# A two-helix minibinder against ureidoglycolate hydrolase

The target, ureidoglycolate hydrolase from a Gammaproteobacteria bacterium: MGRHEGLLGEGVSLSPRVSRILELPLLAATPENIAPFGELVGVDRGRPTSHTRFYDDAVELVEKPRFISDADTCLSVARVRPRALEVIWMERHFKHTQAFLPLNGQPYAVVVAPPGATELPDLCAVKAFSFDGNCGFLMHLGTWHEFPFALAQPLDLVVILRNETNRNLDAIADGEAVGEDLQKRHIGKRFDVTMRITRQSAGGTIG

The starting binder: SESEEERERNVAYYDRQEAQLRAMEAWLDSRLASGGSDPSSLLELKRQVQQDLAQVAERKRRVLGRR

The predicted pose of the binder on its target:
């Protein structure tokens, strides 16, 4: 049984329905390493702070994350249960920066690729990041991503996104989308790959 | 007195923000040049990016000029 389909760069497989596994080391997100994909949202995440005179020292303001959108914003809430740490779909949005904000302190992971000119993500640049449950994530315009993964217990998550994009996602039957705002692509079929997040095997970059 | 390490961290933060915003602006310019069907949407996003660049520049000047 040649179950070497998980090995990258092995010889050409002529077996039908064989998909290679692309292992993604799980990296702890930092202000520096997340920068090509988005920004951390939270306190003590490397952002400057200031105080407002209205409340003496009671309110310390963190430098604002840079959410932008061309249209109305939607605030959605989801409960994300643990699932297989595998990615076969990725999507991106051109008309807003999208935010994920945890509500219940649970750690989560996001798989991302940087914005690019082509209609598909650069698989060589795909990364998997972990976030503690006190840290949100705001993606740049065009950052490729998949919905967050719960890493422990169910994650309660606020998703801030463009209202029209949310409607477009609801309208997709069971296929890819290519439009002015939303692109959703089946990475598994297009590259014959399943991406899988690998915990604790990335040479210690996860503390 | 103000921490020199804190000043350096804040300057590095604003430099990173400027670089990210300029990359976003360049990406928006690339999409505008491709003749997309909704230039008004991209122009609005570019306006917001340019406003943020101006704010970053002011915040950085304050850190660099403050004692």
């Amino acid at each position: 049984m040649g179950r070497h389909e998980g090995l990258l760069g092995e010889g050409v497989s002529l077996s039908p329905r064989v998909s290679r596994i692309l292992e993604l080391p799980l990296l702890a997100a930092t202000p520096e390493n997340i920068a090509p994909f988005g920004e951390l949202v939270g306190v003590d995440r490397g952002r400057p702070t200031s105080h407002t005179r209205f409340y003496d020292d009671a309110v310390e303001l963190v430098e604002k994350p840079r959410f932008i959108s061309d249209a109305d914003t939607c605030l959605s809430v989801a409960r994300v249960r643990p699932r297989a740490l595998e990615v076969i779909w990725m999507e991106r949005h051109f008309k807003h920066t999208q935010a994920f904000l945890p509500l219940n302190g649970q750690p989560y992971a996001v798989v991302v690729a940087p914005p690019g000119a082509t209609e598909l993500p650069d698989l060589c640049a795909v990364k998997a990041f972990s976030f503690d449950g006190n840290c949100g994530f705001l993606m740049h315009l065009g950052t490729w991503h998949e919905f967050p993964f719960a890493l422990a217990q169910p994650l309660d998550l606020v998703v801030i996104l463009r209202n029209e994009t949310n409607r477009n996602l609801d309208a997709i039957a069971d296929g890819e989308a290519v439009g002015e705002d939303l692109q959703k692509r089946h990475i598994g079929k297009r590259f014959d790959v399943t991406m899988r997040i690998t915990r604790q095997s990335a040479g210690g970059t996860i503390g | 007195s103000e921490s020199e390490e804190e000043r350096e961290r804040n300057v590095a933060y604003y430099d990173r923000q400027e670089a990210q915003l300029r990359a976003m602006e360049a990406w928006l310019d690339s999409r505008l040049a491709s003749g997309g069907s909704d230039p008004s949407s991209l122009l609005e996003l570019k306006r917001q990016v340019q406003q943020d660049l101006a704010q970053v520049a002011e915040r950085k000047r304050r850190v660099l000029g403050r004692r």

The binder's first helix runs from target R47, P48 and E63, past R66, to a largely nonpolar patch around F94 and L141. Its second helix returns along target K95, D70 and I68 toward R66 and E63. All structures and binding effects here come from computation, not experiment. Each design is compared with its parent, the best design so far.

## Around target R66 and D70

What happens when D38N and D52N neutralize two binder aspartates? Predicted affinity stays about the same, and the parent is kept. N52 trades a salt bridge with target R66 for a hydrogen bond, which may be an adequate replacement. Loop position 38 only grazes the target either way.

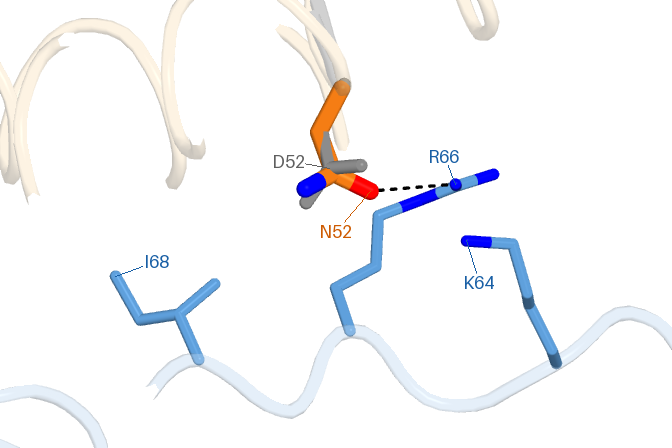
D52N beside target K64, R66 and I68, with the old side chain gray, the new one orange and target residues blue. Dashes in these pictures mark polar contacts in a single prediction; only those that persist from model to model count as bonds in the text.

How does the binder respond to L21S with L45E? The modelled interaction gets far weaker. In the parent, L21 rests on target R66, and L45 lies against target S69, D70 and K95. The new design has no reliably predicted placement, so lost nonpolar contact and repulsion from target D70 are only possible explanations.

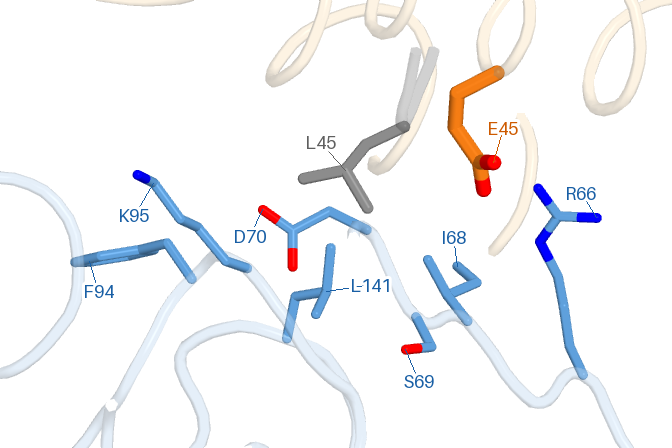
L45E among target I68, S69, D70, K95 and L141.

What do M24Q and E44K do together? Predicted affinity rises, and this design becomes the parent. Q24 keeps methionine's contacts with target H140 and L141 and adds a hydrogen bond to the L141 backbone. K44 replaces a negative charge beside target D70 and hydrogen-bonds to its backbone. Binder R16 also gains a salt bridge with target E32. Either substitution, or both, could be responsible.

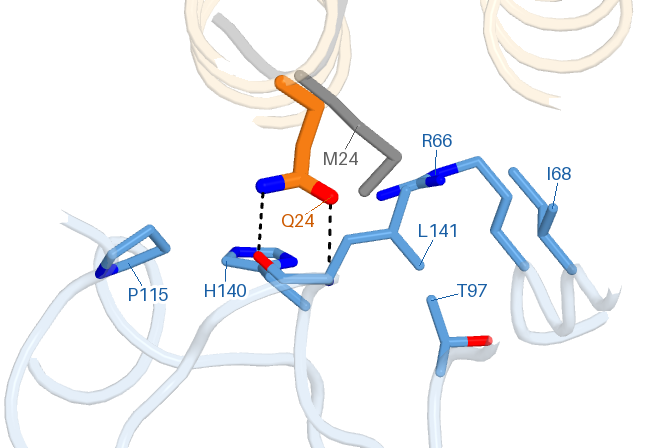
M24Q near target R66, H140 and L141.

## Early helix 1 and the surroundings of binder L45

Where do Y13F and Q20E leave the complex? They are predicted to destabilize it. F13 still lies against target R47, P48 and E63 but, lacking a hydroxyl, loses the hydrogen bond to R47. E20 keeps glutamine's contacts with target A35 and H140, though its charge may be unwelcome there.

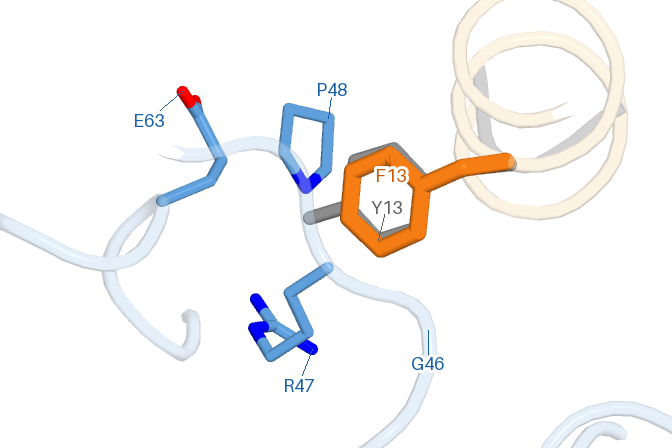
Y13F beside target R47, P48 and E63.

What if both neighboring tyrosines change, through Y13W and Y14N? Predicted affinity falls. W13 retains the packing but not the hydrogen bond to target R47. Y14 touches target P48 and hydrogen-bonds to E63, whereas N14 makes no lasting contact, probably because it is too short.

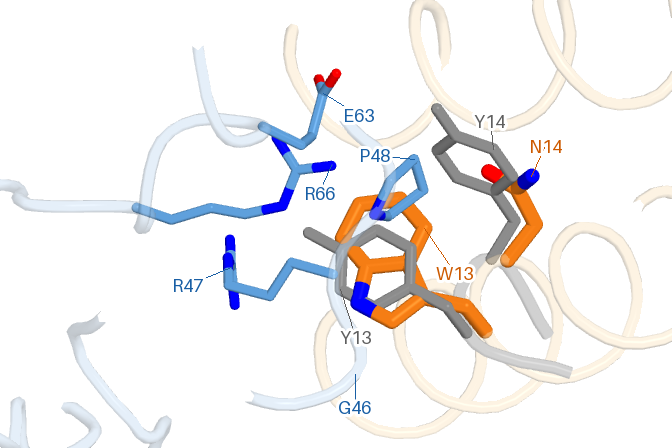
Y13W and Y14N near target R47, P48 and E63.

How does Q17H fare alongside L45V? The modelled interaction gets weaker. H17 settles against target E39, which glutamine only brushes. V45 leaves target S69, keeps D70 and K95, and picks up I68 and L141. These contacts do not readily explain the decline, though valine's lower preference for helices may contribute.

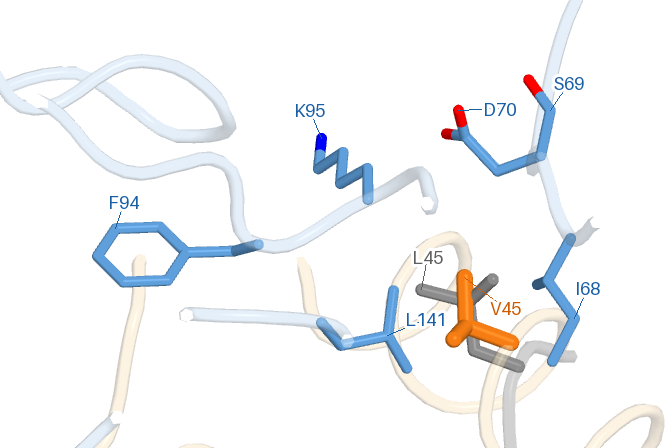
L45V among target I68, D70, K95 and L141.

What follows from Y13H with L21V? Predicted affinity is essentially unchanged, so neither is kept. H13 stays against target R47 and P48 while its hydrogen bond moves from R47 to E63, and V21 still touches target R66. Each seems to do roughly its predecessor's job.

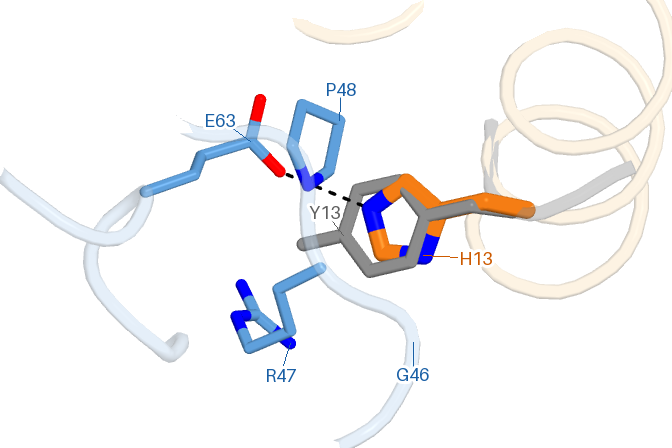
Y13H beside target R47, P48 and E63.

What is the effect of L45P and R59I, both in helix 2? They are predicted to destabilize the complex greatly. P45 loses contact with target S69, and proline, having no backbone NH, may distort the helix. I59 gives up the salt bridge to target E63. Binder S41 also loses its hydrogen bond to target D70.

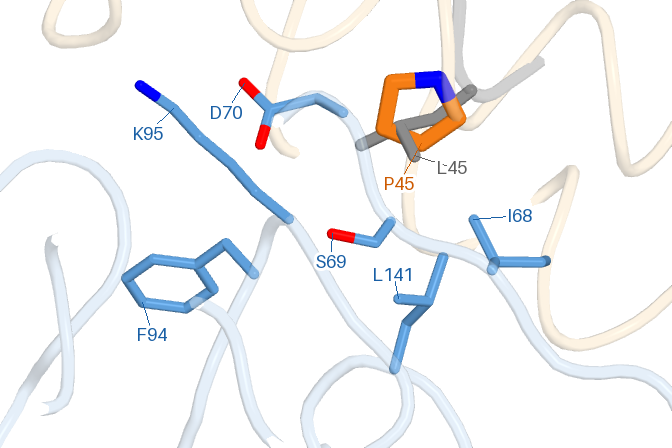
L45P near target S69, D70 and K95.

## Target I68 and the edges of the site

How does a design carrying S37G and Q48M compare? The modelled interaction holds about level, and the parent stays. Loop residue S37 hardly reaches target E180, so glycine has little to lose. M48 keeps glutamine's contact with target I68 without its hydrogen bond to the S69 backbone, suggesting that this bond is dispensable.

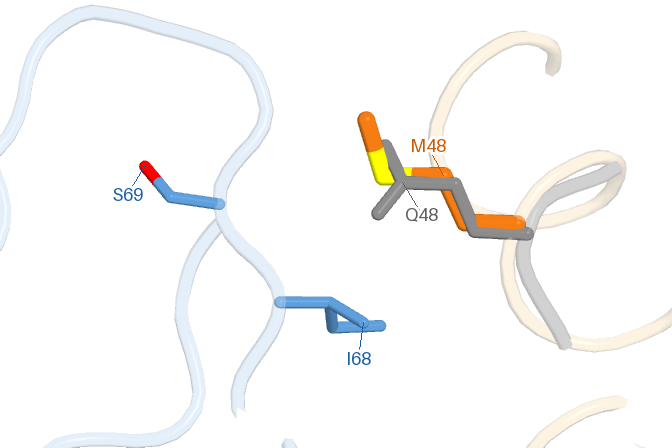
Q48M beside target I68 and S69.

And Q48K with R59E? Predicted affinity again changes little, and neither is adopted. K48 preserves glutamine's contacts with target I68 and S69. E59 loses the salt bridge to target E63, apparently at little cost, which points toward proline as the main problem in the earlier L45P design.

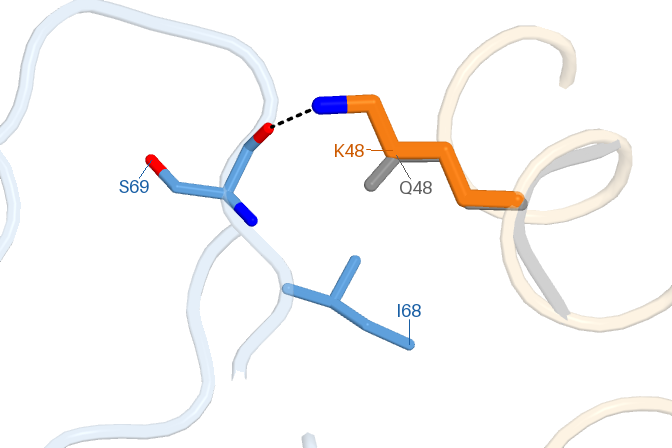
Q48K beside target I68 and S69.

What comes of N10S with R16Q? Predicted affinity drops. The shorter S10 no longer holds against target P48. Q16 exchanges arginine's packing and salt bridge with target E32 for a hydrogen bond to the P31 backbone. Either loss could account for the result.

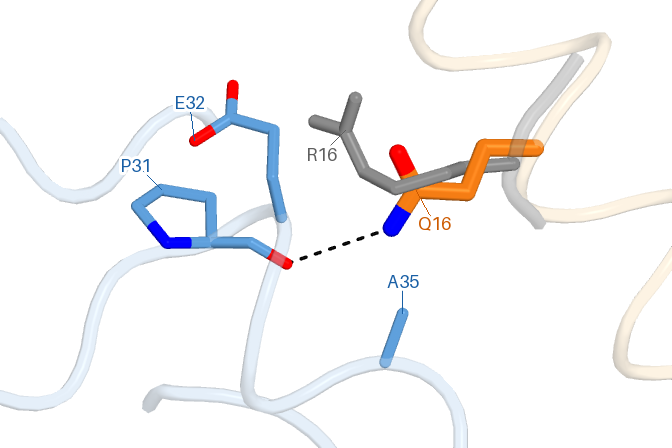
R16Q near target P31, E32 and A35.

What if Y13F is paired with L21N? The modelled interaction is about as strong as that of the parent, which is retained. F13 again loses the hydrogen bond to target R47, while N21 forms one with target R66. This casts suspicion on Q20E in the earlier pairing, although N21 could be offsetting a cost of F13.

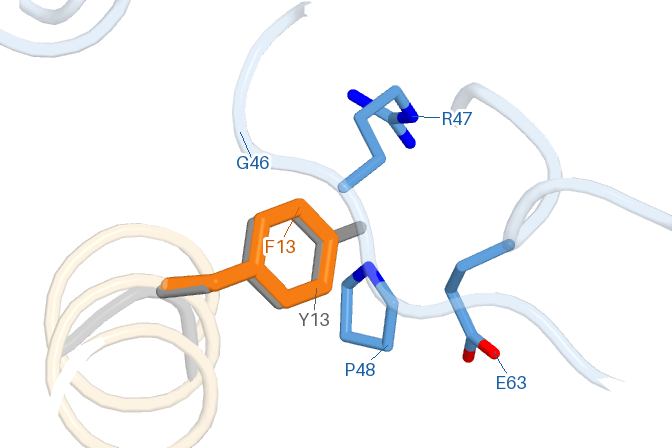
Y13F with target G46, R47, P48 and E63.

## From target E39 to the patch around L141

What do Q17K and W27F bring? They are predicted to stabilize the complex, and both are carried forward. K17 turns a glancing contact with target E39 into a salt bridge, despite the nearby positive charge of target R47. F27 loses tryptophan's hydrogen bond to the target G116 backbone but still covers F94, P115, G116, L141 and G142. Binder Q20 also gains hydrogen bonds to the target backbone at A35 and G38. The new charge pair is a plausible contributor, but neither substitution is tested alone.

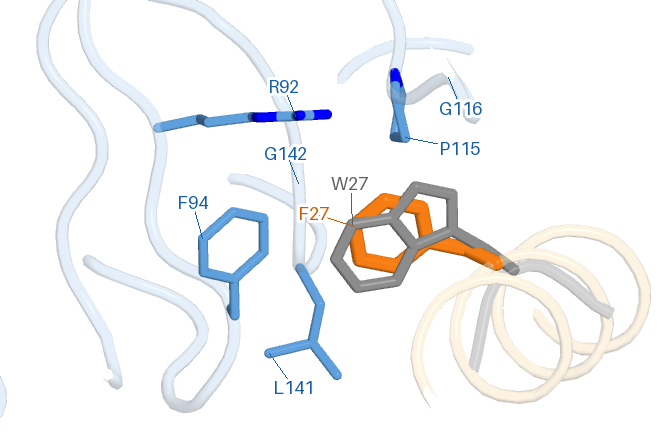
W27F against target F94, P115, G116, L141 and G142.

How does this parent take Q24E with D38K? Predicted affinity falls sharply. E24 gains a salt bridge with target R66 but loses the H140 contact and the hydrogen bond to the L141 backbone. Binder position 38 remains peripheral, so the likelier cause is that glutamate, unlike glutamine, cannot donate a side-chain hydrogen bond and is costly to bury.

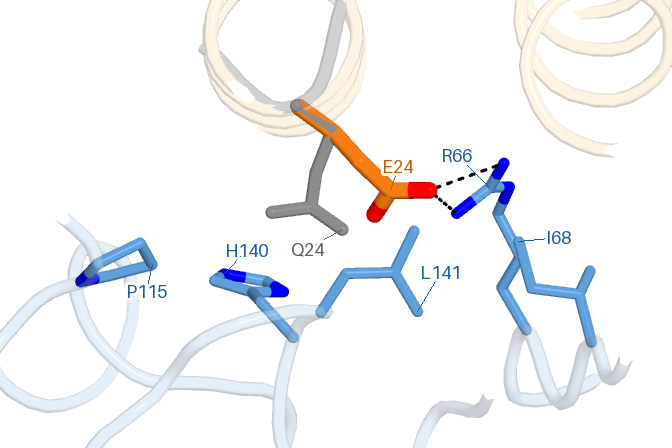
Q24E near target R66, H140 and L141.

What about Q24Y with K44R? The modelled interaction becomes much weaker. Y24 reaches target I68 and T97 and hydrogen-bonds to H140, but loses the bond to the L141 backbone. R44 loses lysine's hold on the target D70 backbone, and binder R16 parts from target E32. The bulky ring may shift how the helix sits, despite its added contacts.

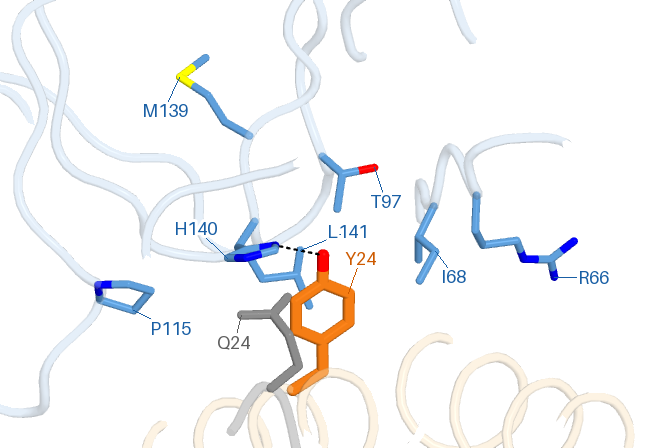
Q24Y among target I68, T97, H140 and L141.

What results from combining L21N with Q48F? Predicted affinity rises, making this the parent. N21 replaces leucine's packing against target R66 with a hydrogen bond, and F48 offers target I68 a broad nonpolar face. L21N gave no net gain alongside Y13F, so the ring may matter more, but that comparison involves a different parent and partner.

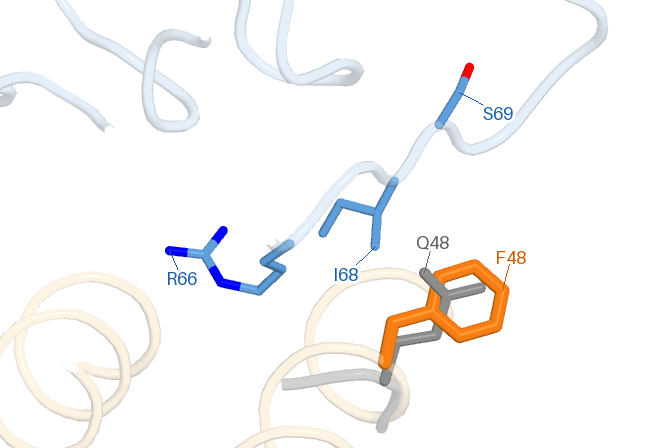
Q48F beside target R66, I68 and S69.

Where do R16Y and F27M lead? They are predicted to destabilize the complex severely. Y16 touches target E32 but cannot form arginine's salt bridge, and it loses target P31. M27 keeps target F94 and L141 but no longer reaches P115, G116 or G142. Both the missing charge and the reduced coverage probably contribute.

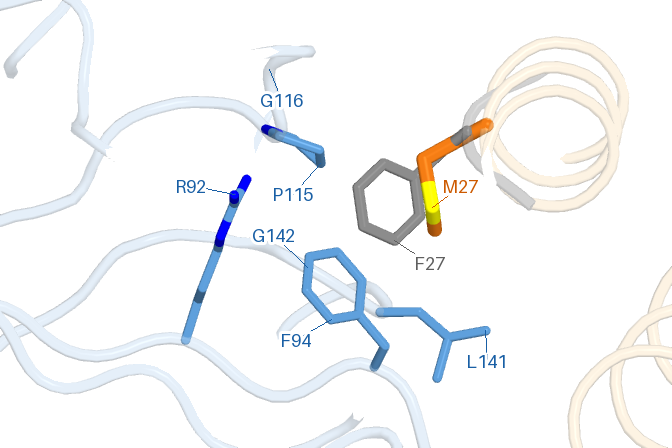
F27M near target F94, P115, G116, L141 and G142.

## The whole interface

The best design carries Q17K, L21N, M24Q, W27F, E44K and Q48F. Its interface is confidently predicted, and its modelled interaction is far stronger than the starting binder's.

Its sequence: SESEEERERNVAYYDRKEAQNRAQEAFLDSRLASGGSDPSSLLKLKRFVQQDLAQVAERKRRVLGRR

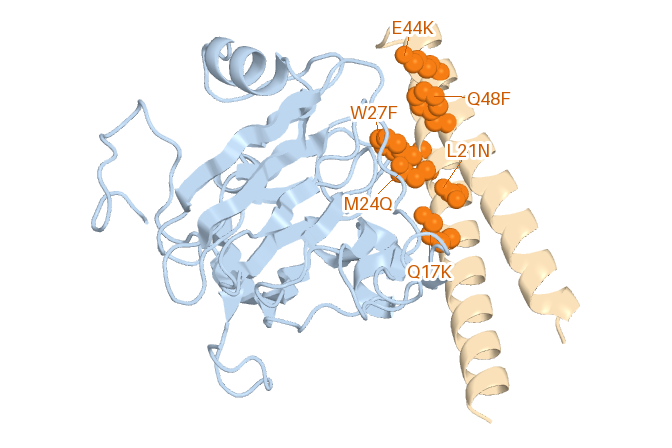
The final complex, with the target pale blue, the binder pale orange and side chains that differ from the start as orange spheres.

On binder helix 1, the predictions favor positive charges at 16 and 17, facing target E32 and E39. They favor neutral amides at 20, 21 and 24, which hydrogen-bond to target R66, H140 and nearby backbone, and an aromatic ring at 27 to cover the patch around target F94 and L141. Tyrosines at 13 and 14 suit target P48 and E63, with some latitude in the ring at 13.

On helix 2, they favor lysine at 44 beside target D70, leucine at 45, and phenylalanine at 48 against target I68. Binder positions 37, 38, 52 and 59 appear more forgiving.

Because the substitutions come in pairs, these individual preferences are inferences. With that caution, the predictions argue against an acid at binder position 20, an acid or bulky ring at 24, and glutamate, valine or proline at 45. They also disfavor removing the charge at 16 or the rings at 14 and 27.